# A nanobody against a Winogradskyella STAS/SEC14 protein

The starting design is a 113-residue nanobody set against a strand and a helix of its target, a STAS/SEC14 domain-containing protein from an unclassified Winogradskyella. Nothing here is measured: every structure and every effect on binding is a model's prediction.

Target: MTDSLHLYFCDITIFKNYFIVVMKEGTDITVGHSDVLFDISKTYFGGKQFVYISNRINSYSVNPNVYKKINEIENLAGFAVVSYGFKTSGNVKIEQLYFDKPIEVFDNINDAKEWAKSVVKNLT

Starting binder: QVQLQESGGGLVQPGGSLRLSCAASGTISEDSGLGWYRQAPGKERELVASIFRHDNTLYAESVEGRFTISRDNVKNTLYLQMNSLKPEDTAMYYCRDYRTGSWGQGTQVTVSS

The predicted pose of the binder on its target:
Amino acid sequence: MTDSLHLYFCDITIFKNYFIVVMKEGTDITVGHSDVLFDISKTYFGGKQFVYISNRINSYSVNPNVYKKINEIENLAGFAVVSYGFKTSGNVKIEQLYFDKPIEVFDNINDAKEWAKSVVKNLT
Amino acid sequence: QVQLQESGGGLVQPGGSLRLSCAASGTISEDSGLGWYRQAPGKERELVASIFRHDNTLYAESVEGRFTISRDNVKNTLYLQMNSLKPEDTAMYYCRDYRTGSWGQGTQVTVSS
């Protein structure tokens, strides 16, 4: 773990080749929020390949335009969703519509972390 | 909620310098980020610079090498040192605290001959 950030809409844990985002309960995520996440990714990864891990502990909604913006990030290597069944946001099918990058669903964070490392390793 | 107040704006010639300050009425979070944004007339507000934990910084390409973001956690103050100013830097400048989502009221920077 390189760093941990606490924002008004999420908490982020940053690792070498991925970050884990936990959105706050009841948040409506817009393009403005994704711009902050992009800034963080540029700060910590620069142009190096990384994976976005969405750890869906809480319920929240996402404006579909957010996924279009995130998909434009050239060094985003993949998108992982960790779903716990009782708190699934239902956004996974929406993500697949807008992403042309690898997307996978997991039921635990450790499997998502291992997948993220594998995705980046296969690209480098 | 943190209340933010910008200062240090003004009129400056091209090539000149200004230092903007953003004073907070409460404690600025050390475990989150702070940023400077600007908005020129008829344009959307855009990110200028951000500073995160351990002084990790990010700059817009248009200002990199000319602007420096910094903070003083004892004084609860965010700074933007602006050097080699250009007419296209003319805008209202805002600070933002990412932990609370708070914005300042803005300070005008005008760069003209």

Numbering is sequential along each chain, with no antibody scheme. The binder's CDR1 hydrogen-bonds to His6 on the target's strand, and CDR3 to Tyr8 in the loop beyond. CDR2 reaches from the strand's Asp3 to the helix bearing Asp39, Ile40, Thr43 and Tyr44. Each mutant is built on, and compared with, the best design so far.

## CDR2 at the helix, CDR1 and CDR3 along the strand

Problem: Binder Phe52 rests on target Ile40 and Thr43. Is predicted binding impaired by tyrosine in its place?

Solution: Not at all; it is enhanced, and Tyr52 carries forward. The ring now also touches target Leu5, Asp39 and Tyr44, and both Tyr52 and binder Ser50 hydrogen-bond to Asp39. The added hydroxyl probably anchors the ring to that carboxylate.

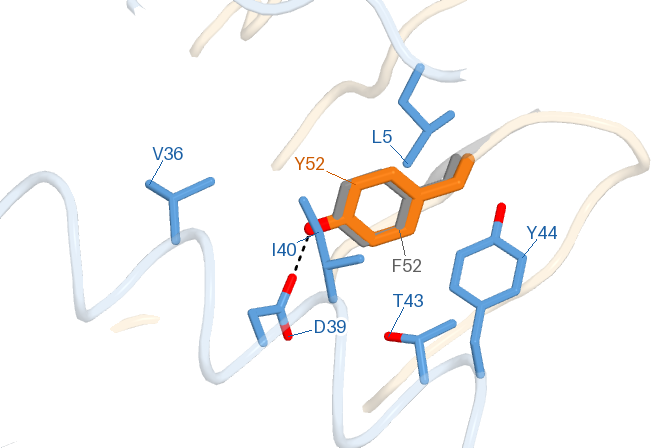
Tyrosine in place of Phe52 near target Leu5, Asp39 and Ile40, with the old side chain gray, the new orange and target residues blue. Throughout, dashed lines are the polar contacts of just the one model drawn; the description keeps to bonds found in a majority of the models.

Problem: Binder Ser32 hydrogen-bonds to the backbone of target His6. Is asparagine in its place predicted to be beneficial, detrimental or neutral?

Solution: Strongly detrimental. No reliable complex emerges, perhaps because the bulkier amide cannot fit so close to the strand.

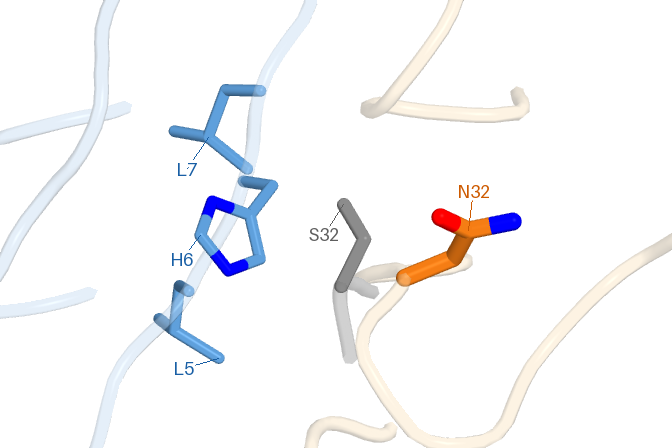
Asparagine in place of Ser32, by target Leu5, His6 and Leu7.

Problem: Binder Asp31 touches target His6 and pairs with its backbone, while Tyr52 spans target Leu5 and the helix. True or false: threonine in place of Asp31, with glycine in place of Tyr52, changes predicted binding very little.

Solution: False; it deteriorates sharply, and the binder's placement becomes uncertain. Glycine discards the whole ring, but either replacement could be responsible.

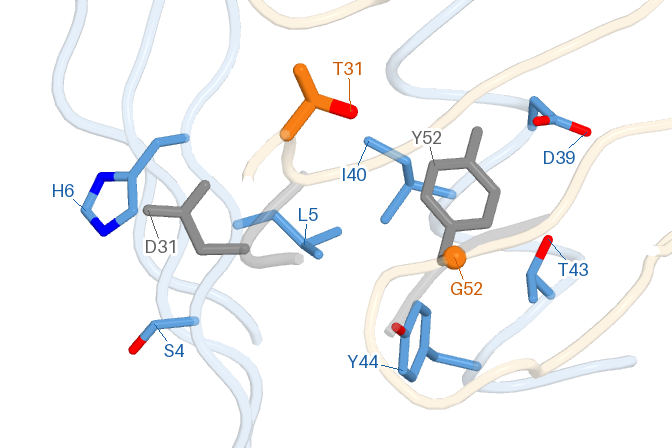
Threonine at 31 and glycine at 52, laid onto the earlier pose, by target His6 and Ile40.

Problem: Binder Tyr52 hydrogen-bonds to target Asp39. Can asparagine in its place be regarded as beneficial for modelled engagement?

Solution: No, it is highly detrimental, leaving no dependable pose. Asparagine can donate a hydrogen bond, but likely lacks the reach and surface to cover target Leu5 and Ile40.

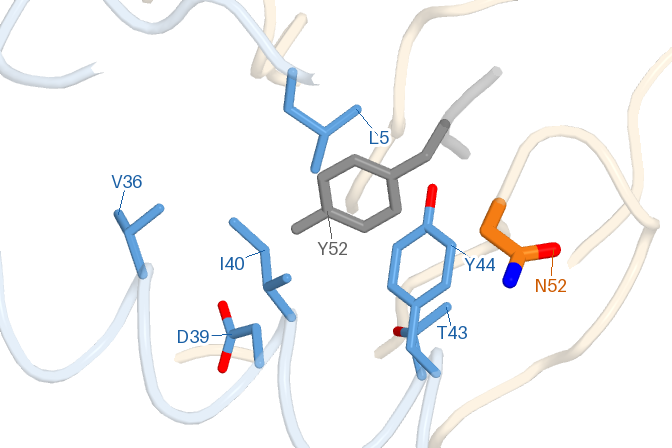
Asparagine in place of Tyr52, by target Leu5, Asp39 and Ile40.

Problem: Binder Arg96 lies against target Tyr8 and hydrogen-bonds to it, as Tyr52 does with target Asp39. What happens to predicted affinity with leucine in place of Arg96 and phenylalanine in place of Tyr52?

Solution: It falls steeply, with no trustworthy docking. Neither new side chain can make those hydrogen bonds, though their separate effects are unresolved.

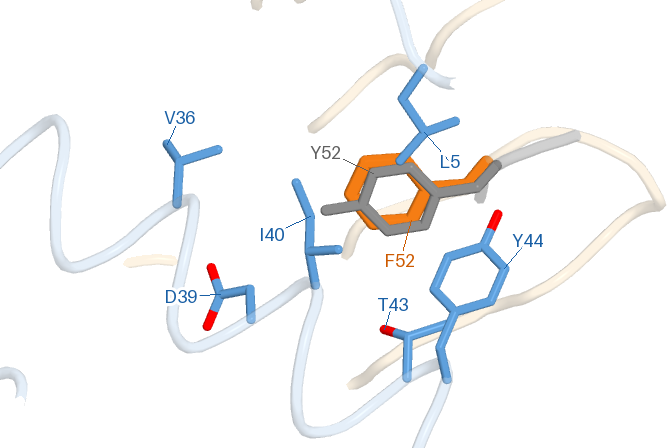
Phenylalanine in place of Tyr52, by target Asp39, Ile40 and Thr43.

Problem: Binder Tyr52 meets both acidic Asp39 and nonpolar Leu5 and Ile40 on the target. Does lysine in its place cost any predicted binding?

Solution: Yes, a great deal, and the model cannot settle on a complex. A positive charge might suit Asp39, but a flexible chain seems a poor substitute for a broad ring.

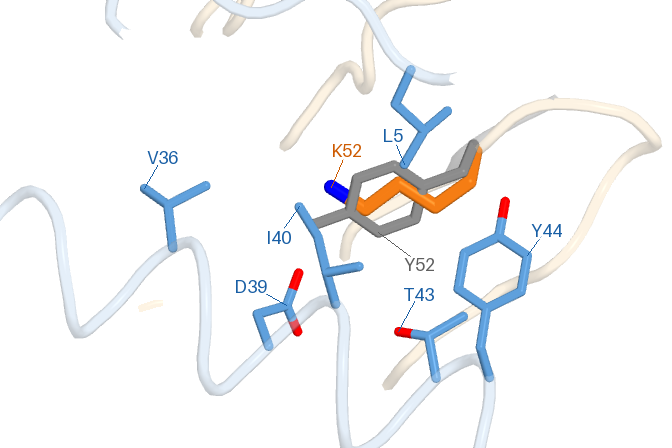
Lysine in place of Tyr52, laid onto the earlier pose, by target Leu5, Asp39 and Ile40.

## The span from target Asp3 to Thr43

Problem: Binder Arg53 forms a salt bridge with target Asp3, touches Leu5 and hydrogen-bonds to the Ser4 backbone; binder Thr57 only grazes target Thr43. Is predicted binding impaired by lysine in place of Arg53 and aspartate in place of Thr57?

Solution: Not at all; it is greatly enhanced, and both are kept. Lys53 retains those contacts except the salt bridge, and Asp57 stays peripheral. Binder Leu58 trades target Asp39 for Thr43, and binder Tyr98 gains target Val36. These shifts do not clearly explain so large a gain, and neither replacement can be credited alone.

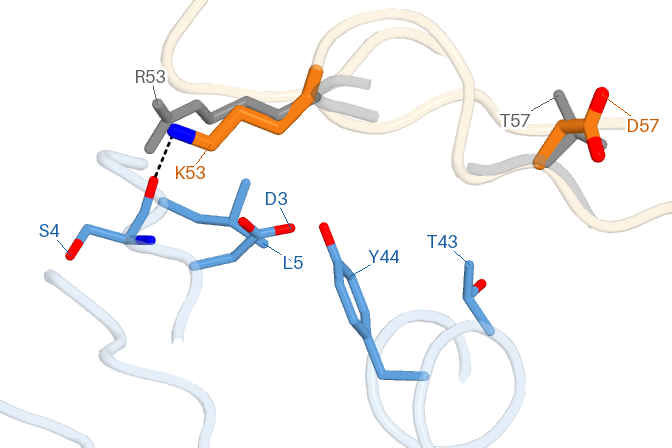
Lysine at 53 and aspartate at 57, by target Asp3, Ser4, Leu5 and Thr43.

Problem: Binder Tyr52 sits between strand and helix, while Tyr98 touches target Val36 and bonds backbone to backbone with target Tyr8. Choose a label for the predicted effect of valine in place of Tyr52 with glutamate in place of Tyr98: beneficial, detrimental or neutral.

Solution: Very detrimental, with no convincing pose. Losing either ring could remove useful packing, and glutamate seems ill suited to nonpolar Val36.

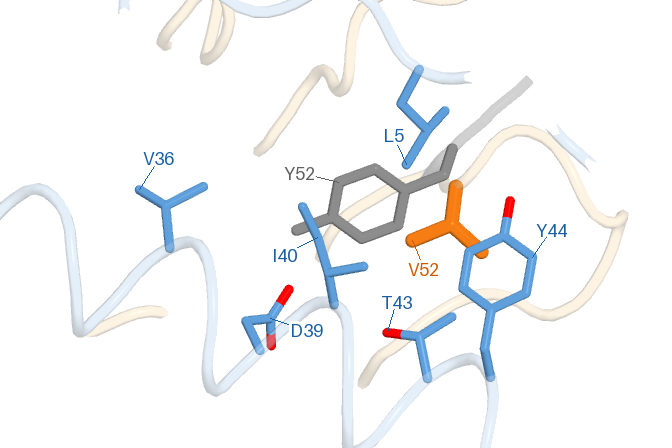
Valine in place of Tyr52, laid onto the earlier pose, by target Val36, Asp39 and Ile40.

Problem: Binder Tyr52 still hydrogen-bonds to target Asp39. True or false: phenylalanine in its place, alone, changes predicted binding very little.

Solution: False; it deteriorates greatly. The ring touches only target Ile40 and Thr43, and binder Ser50 also loses its bond to Asp39. The hydroxyl appears to organize the surrounding contacts.

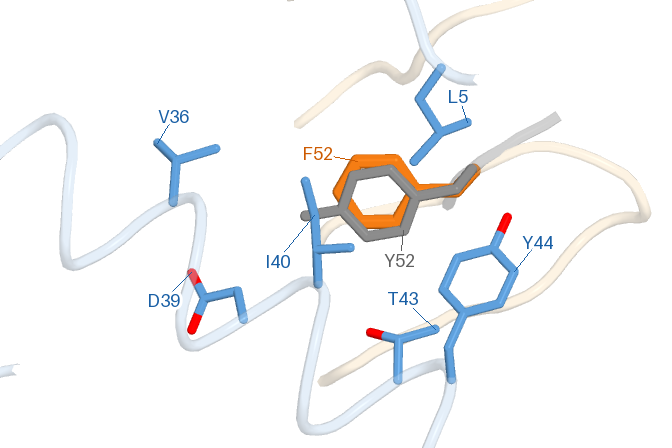
Phenylalanine in place of Tyr52, by target Asp39, Ile40 and Thr43.

Problem: Binder Ser32 and Ser50 hydrogen-bond to the target's His6 backbone and Asp39, respectively. Can tyrosine in place of Ser32, with glycine in place of Ser50, be expected to benefit engagement?

Solution: No, the pair is severely detrimental, and no firm pose is found. Tyrosine may crowd the strand, while glycine has no hydroxyl for Asp39; either could matter.

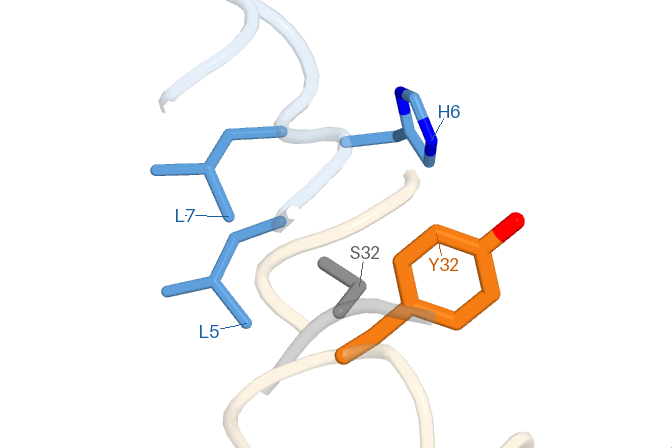
Tyrosine in place of Ser32, by target Leu5, His6 and Leu7.

Problem: Binder Tyr52 covers target Leu5 and Ile40. What happens to predicted affinity with leucine in its place?

Solution: It drops sharply, and the docking is unreliable. Nonpolar character alone seems insufficient without the flat ring and its hydroxyl.

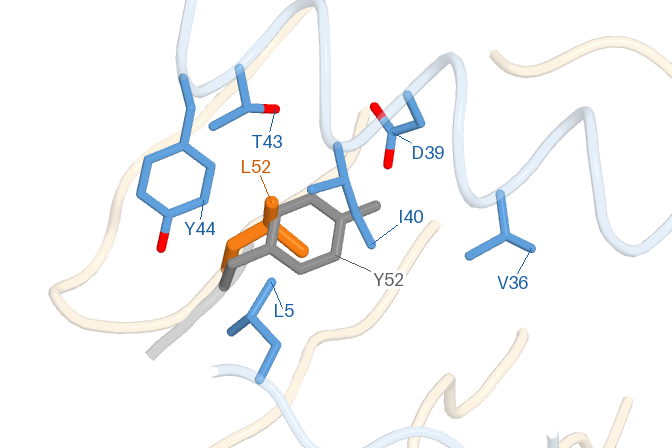
Leucine in place of Tyr52, by target Leu5, Asp39 and Ile40.

## Target His6 and the helix face

Problem: Binder Asp31 touches target His6 and shares a backbone hydrogen bond with it. Does isoleucine in its place cost any predicted binding?

Solution: Yes, much is lost, although Ile31 keeps both contacts. Elsewhere, binder Tyr52, Tyr98 and Arg99 lose packing against target Asp39, Val36 and His6, respectively. The branched side chain may subtly shift how the binder sits.

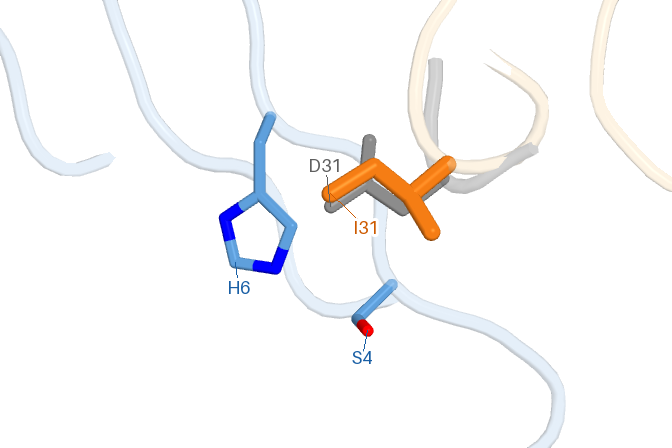
Isoleucine in place of Asp31, by target Ser4 and His6.

Problem: Binder Asn56 touches and hydrogen-bonds to target Tyr44, and binder Leu58 rests on target Lys42 and Thr43. Is predicted binding impaired by arginine in place of Asn56 and asparagine in place of Leu58?

Solution: No, it is enhanced, and both carry forward. Arg56 still lies against Tyr44, exchanging the hydrogen bond for a salt bridge with target Asp3. Asn58 leaves Lys42, keeps Thr43 and hydrogen-bonds to target Asp39. Both plausibly suit this acidic surface, though their shares are unknown.

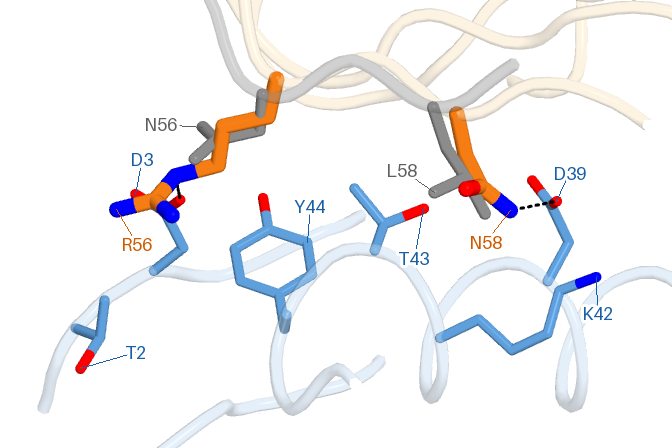
Arginine at 56 and asparagine at 58, by target Asp3, Asp39, Thr43 and Tyr44.

Problem: Binder Ser50 hydrogen-bonds to target Asp39, and Asp57 just brushes target Thr43. Is glutamate in place of both predicted to be beneficial, detrimental or neutral?

Solution: Deeply detrimental, with no credible complex. Repulsion between binder Glu50 and target Asp39 is a likely cause, but Glu57 cannot be excluded.

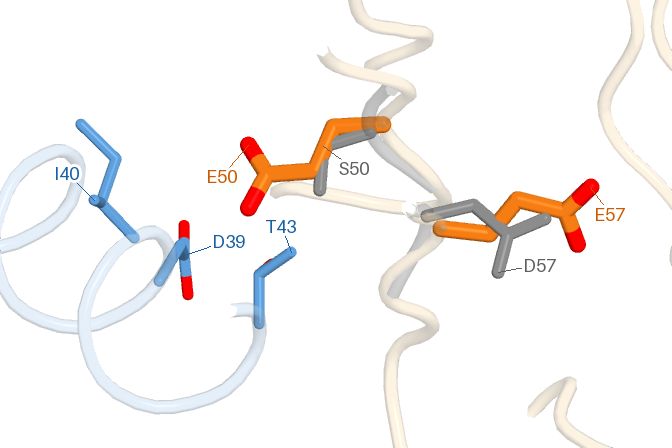
Glutamates at 50 and 57, by target Asp39, Ile40 and Thr43.

Problem: Binder Tyr52 now shares target Asp39 with Ser50 and Asn58. True or false: phenylalanine in place of Tyr52 here changes predicted binding very little.

Solution: False; it plainly deteriorates, though less than before. The ring keeps all its packing but loses the hydrogen bond, suggesting that the bond itself contributes.

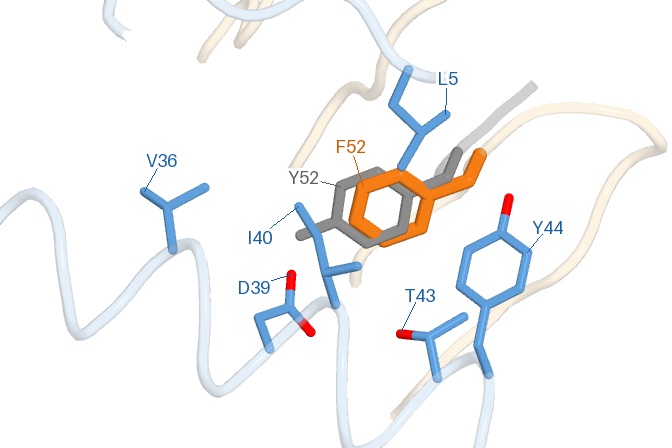
Phenylalanine in place of Tyr52, by target Leu5, Asp39 and Tyr44.

Problem: Binder Lys53 touches target Asp3 and Leu5 and hydrogen-bonds to the Ser4 backbone. Can glycine in its place be regarded as beneficial for modelled engagement?

Solution: No, it is about neutral, so Lys53 stays. Gly53 scarcely reaches the target, binder Arg56 loses its salt bridge, and binder Arg99 leaves target His6. The contacts do not explain why this costs so little.

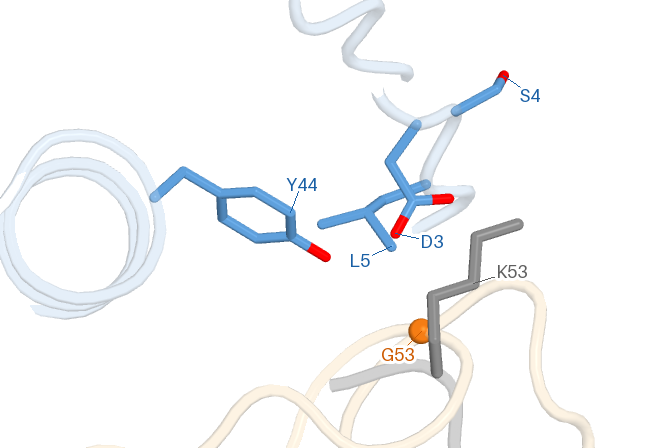
Glycine in place of Lys53, by target Asp3, Ser4 and Leu5.

Problem: Binder Tyr52 holds the target's helix and Lys53 its strand. What happens to predicted affinity with isoleucine in place of Tyr52 and tyrosine in place of Lys53?

Solution: It plunges, leaving the pose undetermined. Losing the ring at 52 is the likelier cause, given the other replacements there, but bulk at 53 may contribute.

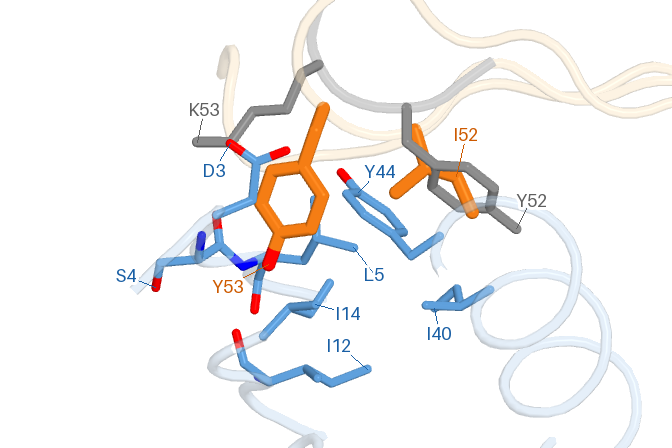
Isoleucine at 52 and tyrosine at 53, laid onto the earlier pose, by target Asp3, Leu5 and Ile40.

## What the target asks of a binder

The best design overall carries Tyr52, Lys53, Arg56, Asp57 and Asn58. It has a confidently modelled interface and is predicted to bind far better than the start.

Final binder: QVQLQESGGGLVQPGGSLRLSCAASGTISEDSGLGWYRQAPGKERELVASIYKHDRDNYAESVEGRFTISRDNVKNTLYLQMNSLKPEDTAMYYCRDYRTGSWGQGTQVTVSS

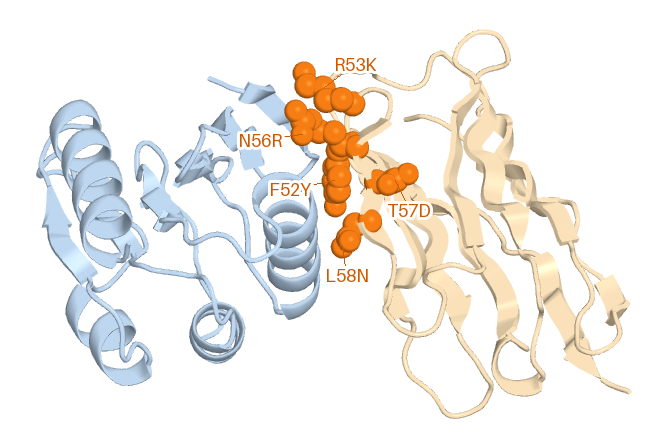
The final complex, with the target pale blue, the binder pale orange and side chains that differ from the start as orange spheres.

The predictions favor tyrosine at binder position 52 above all, its ring bridging target Leu5 and the helix and its hydroxyl meeting Asp39. Around that aspartate they favor neutral hydrogen-bond donors, Ser50 and Asn58, the latter introduced together with Arg56, which reaches target Asp3. Lys53 and Asp57 are favored as a pair, although position 53 tolerates glycine.

Along the strand and its loop, the predictions favor keeping binder Asp31 and a small Ser32 at target His6. Binder Arg96 and Tyr98 hold target Tyr8, though neither is varied alone. The predictions argue against other side chains tried at 52, isoleucine at 31, anything bulkier at 32 and, more tentatively, an acidic residue facing Asp39.